Side-chain swaps in a nanobody against a Talaromyces EthD domain-containing protein

The target is an EthD domain-containing protein from Talaromyces, with the sequence: MPIQGLIIAYRKPGLSPAEFQTHYENNHVPILQRLAGDDFFLSHQRFYLSRGDGVPTPATIVLGGDQDFDYDALTIVTFKDKEHMDRFNAKTGSPEARQEIEADEERFVDRSKLKIVLFGDVKETVNEKV

The starting nanobody, numbered sequentially rather than by an antibody scheme, is: QVQLVESGGGLVQAGGSLRLSCAVSGRIDITYSIGWFRQAPGKEREFVATIRLRDDSTLYADSVKGRFTISRDTAKNMVFLQMNSLKIEDTALYYCAVRRGGGMFNFDPRTGYYYWGQGTQVTVSS

Predicted complex (target, then binder):
């Protein structure tokens, strides 16, 4: 059974949402891809909040308050199974790999606010007509 | 570097109690978690409990829920495992270990521990 997790990430103080997104896309994900090699996630989907123009750059909120959507990205990751996740963790958890990954996180993420959770059951209903 | 020293192991009768201590030295902050693991002879090391330093939230293995309590003393950088209602199958070498939790690459709070203590033996007799 696939294993799916959620990362909630907050930009480092002083970065714009655009700078955060650019670093995540162009620097951080490639580091993970290189270090994990063939054991990289089956999927690593990054969701960035829709934001208006101007300063500050608030999220486009449909329902809820600002505190409900104070993060900058949600990332959904997928491993094939527990064995895949264990191989990923072994490769990215070596002393050298860990230092490189954490050093890069310090460049664009407020690590003190990160939240990570694993999903249990994942259920999906699809509209077969579209 | 982070160093961990376990203490408090020993021989105890089934149904008894024991408290393990883990002294943690080195640079740690709220992004770390500290866990207890155990390894019985001929078995793989297994997760027992973990505490997240950010908010003291805890997670336990099903086999110890309701019997074991992990806690910490922030002022002294000490983590404890209170073990009550001990069973013969709790006999094992107990390790404390640390993981840096806040990274976007480690997705199981029961894994990813990379600094380990030497272990302290717990033996539960009938």
């Amino acid at each position: 059974m696939p294993i799916q997790g959620l990362i909630i990430a907050y930009r480092k103080p002083g970065l714009s949402p655009a700078e955060f997104q650019t670093h995540y896309e162009n620097n951080h994900v490639p580091i993970l891809q290189r270090l994990a090699g063939d054991d990289f996630f089956l999927s690593h989907q990054r969701f960035y909040l829709s934001r208006g123009d101007g300063v500050p750059t608030p999220a486009t909120i449909v329902l809820g308050g600002d505190q409900d959507f104070d993060y900058d990205a949600l990332t959904i990751v997928t491993f094939k199974d527990k064995e895949h996740m264990d191989r990923f963790n072994a490769k990215t958890g070596s002393p050298e790999a860990r230092q490189e990954i954490e050093a890069d996180e310090e460049r664009f993420v407020d690590r003190s606010k990160l939240k990570i959770v694993l999903f249990g059951d994942v259920k999906e209903t699809v509209n077969e007509k579209v | 570097q982070v160093q961990l020293v376990e203490s408090g192991g020993g021989l105890v009768q089934a149904g008894g109690s024991l408290r393990l201590s883990c002294a943690v030295s080195g640079r740690i902050d709220i992004t770390y978690s500290i866990g207890w693991f155990r390894q019985a002879p001929g078995k793989e090391r297994e997760f027992v409990a973990t505490i997240r330093l950010r908010d003291d939230s805890t997670l336990y293995a099903d086999s110890v829920k309701g019997r074991f309590t992990i806690s910490r003393d922030t002022a002294k950088n000490m983590v404890f495992l209170q073990m009550n209602s001990l069973k013969i199958e709790d006999t094992a070498l107990y390790y404390c270990a640390v993981r840096r939790g806040g990274g976007m690459f480690n997705f199981d709070p029961r894994t990813g521990y990379y600094y380990w203590g030497q272990g302290t033996q717990v033996t539960v007799s009938s």

All structures and effects on binding are computed predictions, not measurements.

The first candidate swaps Y to M at position 115 in CDR3. The starting design has no reliable pose, so Y115 has no assignable contacts. Applied to this binder, the swap is predicted to be detrimental to binding. The candidate also lacks a reliable pose, leaving the result unexplained.

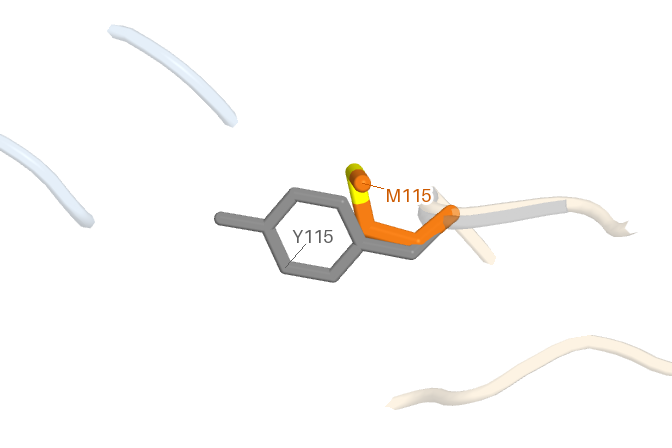
Y to M at binder position 115, old binder overlaid on the new pose, with the old side chain gray, the new one orange and no target residue (blue in close-ups) near enough to draw. Only one of the repeated predictions is pictured each time, with dashes for its possible hydrogen bonds; the text counts only contacts that most of the models share.

The next candidate swaps M to L at position 104, another CDR3 site without known contacts. Once this swap is made, the modelled interaction is undermined. The placement stays uncertain, so no contact accounts for the decline.

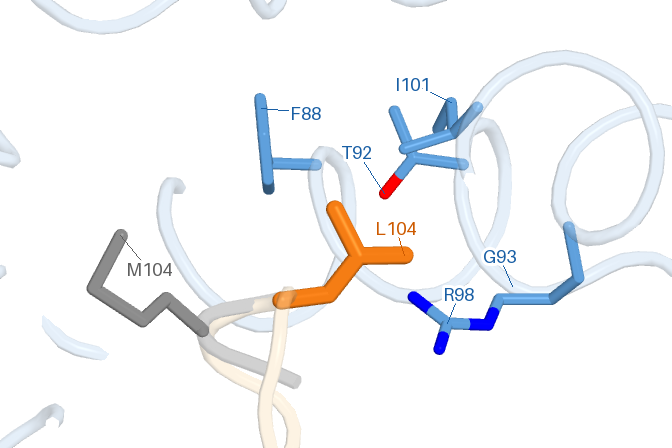
M to L at binder position 104, overlaid, with target F88, T92, R98 and I101.

Two CDR3 swaps follow, G to A at position 102 and D to P at position 108, neither residue having a defined partner. The pair weakens predicted affinity. Both restrict backbone freedom, but without a dependable pose neither can be blamed.

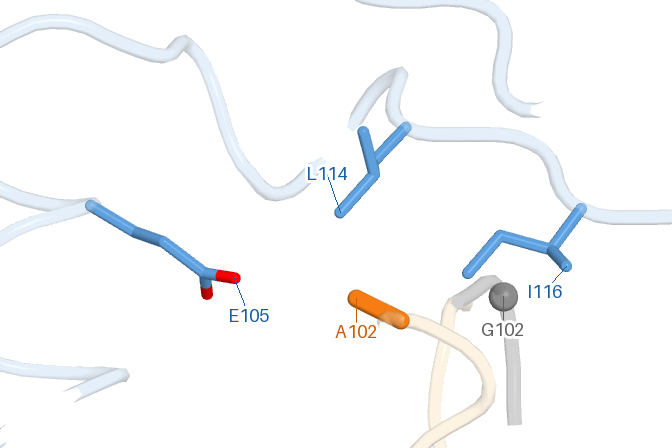
G to A at binder position 102, overlaid, with target E105, L114 and I116.

Another candidate combines T to L at position 31 in CDR1 with F to H at position 107 in CDR3, again without established contacts. Applied to the working design, still the starting sequence, the pair disfavors predicted binding. No credible pose emerges to suggest why.

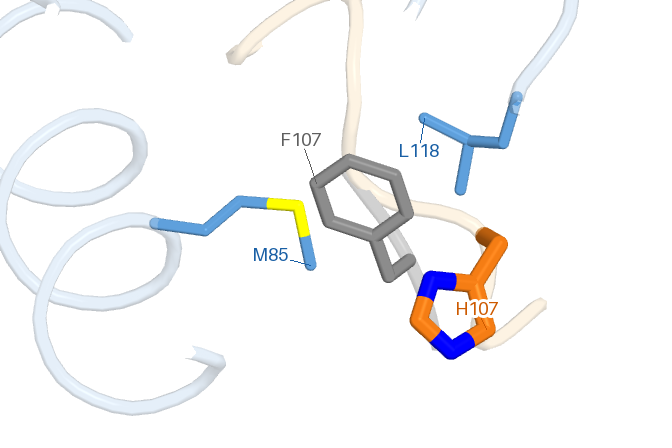
F to H at binder position 107, overlaid, with target M85 and L118.

Next come R to Y at position 54 in CDR2 and F to H at position 105 in CDR3, whose contacts are likewise unknown. Taken together, they appear to favor binding in the model, and both enter the working design. A pose now forms, with binder H105 against target F88, T92 and I101 and binder Y54 making no consistent contact. The histidine ring may suit this largely nonpolar patch, but the credit cannot be divided.

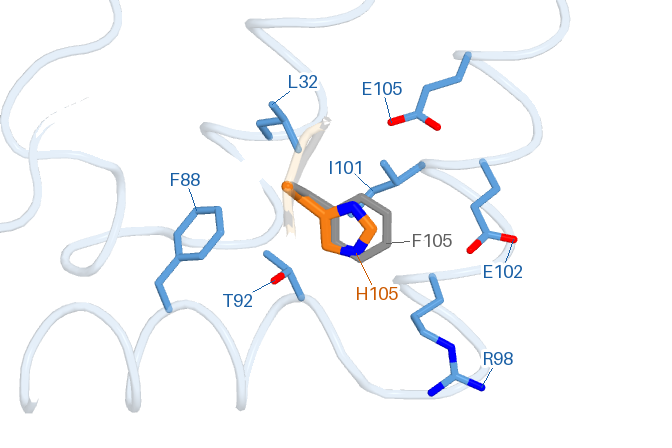
F to H at binder position 105, with target F88, T92 and I101 among the neighbors.

The following candidate swaps G to A at position 103 and Y to L at position 114, both in CDR3. Binder G103 grazes target E105, R111, L114 and I116, while binder Y114 lies against target R98 and hydrogen bonds to it and E102. The pair is predicted to be detrimental to binding. The pose becomes unreliable, possibly because leucine cannot make those hydrogen bonds, though the alanine may contribute.

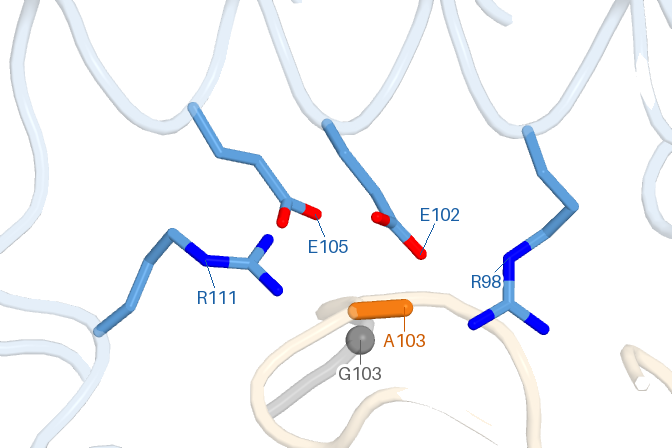
G to A at binder position 103, with target R98, E102, E105 and R111.

A single CDR3 swap, R to S at position 100, replaces an arginine that forms a salt bridge with target E102 but sits near the like-charged target R111. Once it is made, the predicted interaction is strengthened, and the swap is kept. The serine has no persistent contact here. Relief of repulsion or crowding probably outweighs the lost salt bridge.

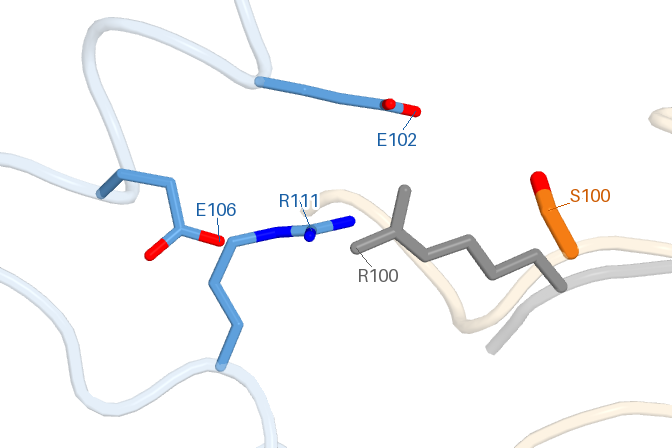
R to S at binder position 100, with target E102, E106 and R111.

The swap of D to W at position 108 replaces an aspartate that rests on target M85, close to the similarly negative D86. It sharply weakens predicted affinity. No dependable pose remains. Although the charge conflict is removed, the large indole may not fit beside this helix.

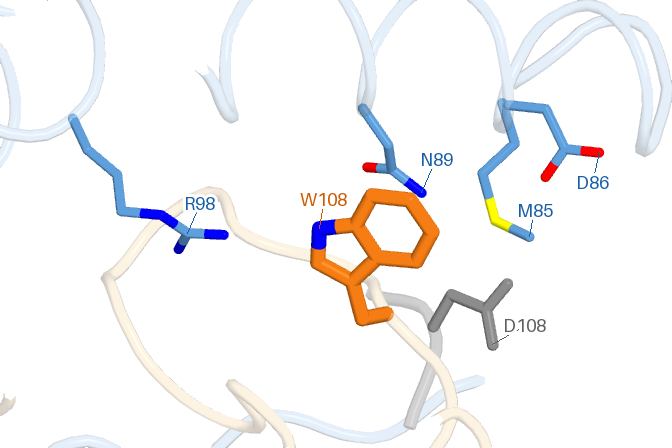
D to W at binder position 108, with target M85, D86, N89 and R98.

Another candidate pairs I to D at position 30 in CDR1 with Y to L at position 114. Binder I30 has no stable partner, and Y114 lies against target R98. Applied to the working design, the pair disfavors computed binding. Neither new residue holds a contact, although binder T31 reaches target R111 and binder R52 hydrogen bonds to the backbone of target S112 and L114. Losing the ring on R98 may be the cost, but the swaps are not separated.

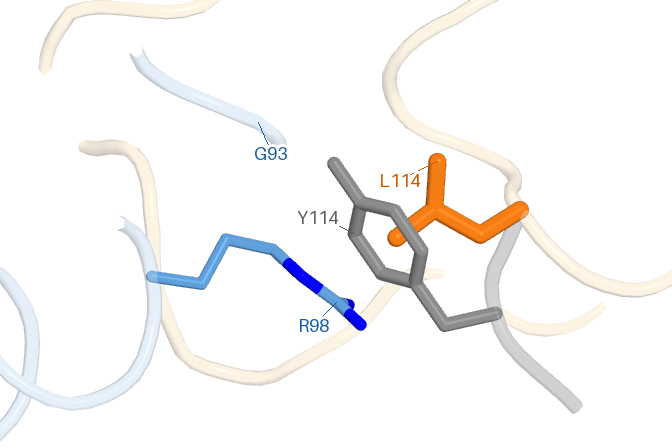
Y to L at binder position 114, with target G93 and R98.

Next are G to M at position 103 and T to N at position 111, both in CDR3. The glycine only brushes target E102, E105, R111 and I116, and the threonine skims target N89. Taken together, the swaps appear to favor binding in the prediction, and both are carried forward. The pose shifts, and binder M103 nestles among target I7, Y24, H28, E105, F108, V109 and L114, with a backbone hydrogen bond to E105. Binder N111 has no lasting contact, and M104 gives up target Y24 and E105. Binder R27 and D29 form salt bridges with target E106 and R111 respectively, though D29 also approaches E106. Filling a mostly hydrophobic pocket is a plausible source of the gain.

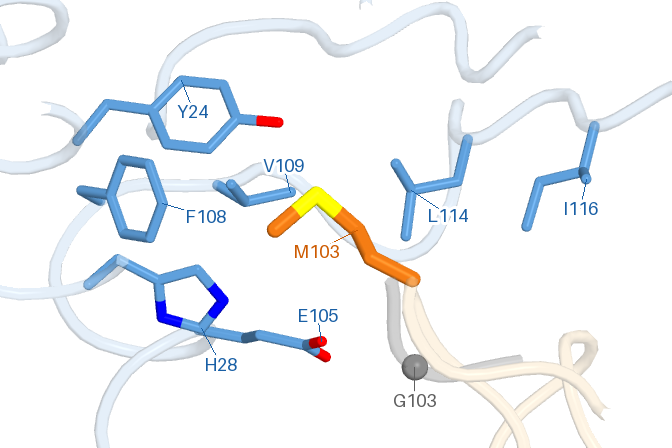
G to M at binder position 103, with target Y24, H28, E105, F108, V109 and L114.

The swap of M to H at position 104 changes a residue that contacts target L32, F41, F88 and I101. Applied to this binder, it is predicted to be beneficial, and it joins the working design. The histidine keeps L32 and F41, and its backbone hydrogen bonds to target R98. Binder Y115 gains target P95, while M103 loses target F108. A flat, partly polar ring may seat the loop better. The earlier leucine offered no such ring, but was tried in a design without a settled pose.

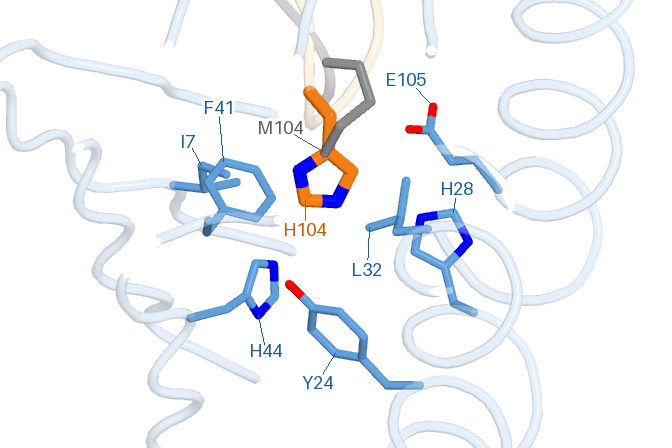
M to H at binder position 104, with target Y24, H28, L32 and F41.

The next candidate swaps S to P at position 100 and F to A at position 107. Binder S100 now touches target R98 and hydrogen bonds to E102, while F107 covers target I3, G5, V77, M85, I116 and L118. Once the swaps are made, the modelled interaction is severely undermined. Proline keeps only R98 and alanine only L118. The pose moves, taking binder M103 from target Y24 and E105 to V77, F79 and I116. The emptied hydrophobic site, the lost hydrogen bond and a stiffer backbone could all contribute.

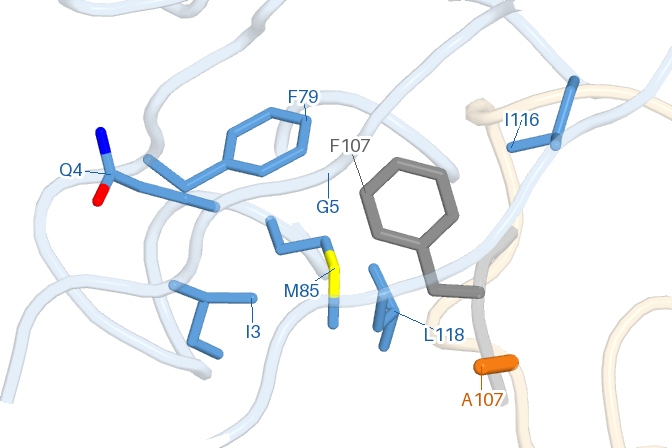
F to A at binder position 107, with target I3, G5, M85, I116 and L118.

The swap of Y to R at position 54 restores the starting residue where tyrosine lightly touches target L114 and K115. It weakens predicted affinity, even though the arginine hydrogen bonds to the backbone of target S112 and L114. The contacts do not explain this, although a positive charge near target K115 may be unwelcome.

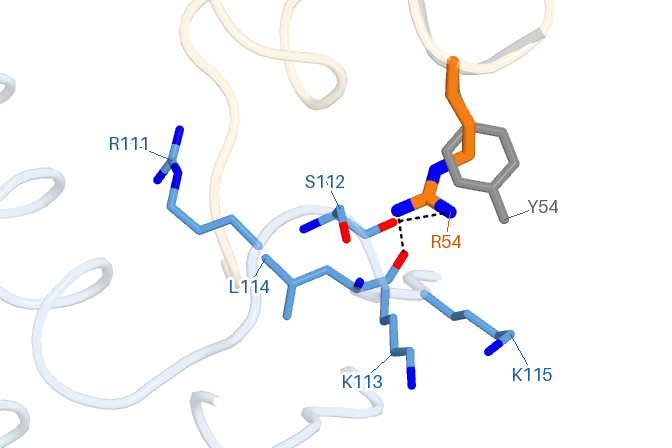
Y to R at binder position 54, with target S112, K113, L114 and K115.

The swap of M to G at position 103 removes the side chain lying among target I7, Y24, E105, V109 and L114. Applied to the working design, it strongly disfavors predicted binding. Glycine retains only the backbone hydrogen bond to E105. The pose shifts, binder H104 moves onto target I7, Y24 and H28, and hydrogen bonds are lost from binder T31 to target R111 and from binder G101 and H104 to target R98. This single swap supports M103 as an anchor, probably by filling space that glycine and alanine cannot.

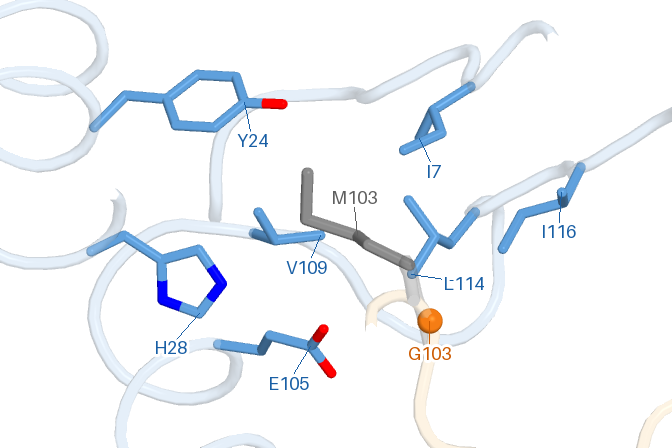
M to G at binder position 103, with target I7, Y24, E105, V109 and L114.

The swap of Y to L at position 114 now comes alone, with the tyrosine resting on target G93 and R98. Taken on its own, it appears to disfavor binding strongly in the model. Leucine keeps R98 but not G93, and binder F107 loses target G5 while H104 gains target I7. An aromatic face probably suits the arginine better than a branched chain, consistent with both earlier candidates containing this swap.

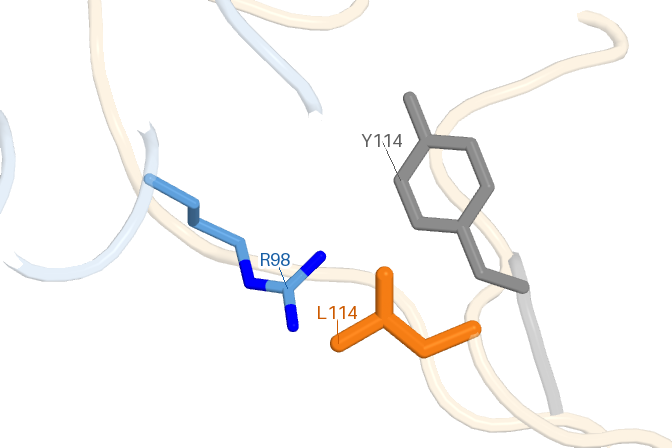
Y to L at binder position 114, overlaid, with target R98.

The best design carries Y54, S100, M103, H104, H105 and N111. It is predicted to bind far better than the start, with moderate confidence in its interface. Its sequence is: QVQLVESGGGLVQAGGSLRLSCAVSGRIDITYSIGWFRQAPGKEREFVATIRLYDDSTLYADSVKGRFTISRDTAKNMVFLQMNSLKIEDTALYYCAVRSGGMHHNFDPRNGYYYWGQGTQVTVSS

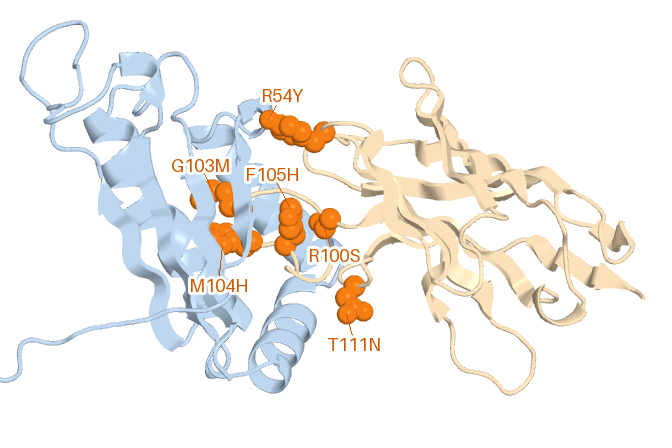
The final complex, with the target pale blue, the binder pale orange and changed side chains as orange spheres.

The predictions favor a CDR3 that fills the target's hydrophobic recesses. They support a long nonpolar side chain at binder position 103 near target I7, Y24 and V109, histidine at 104 against target L32 and F41, and an aromatic ring at 114 on target R98. Phenylalanine at 107 covers the target's strand residues, though it was never changed alone. A small polar residue at 100 suits target E102, while CDR1 supplies salt bridges to target E106 and R111. The predictions argue against shrinking the anchors, against tryptophan at binder position 108, and against arginine at 54 or 100, even where it adds a hydrogen bond or salt bridge.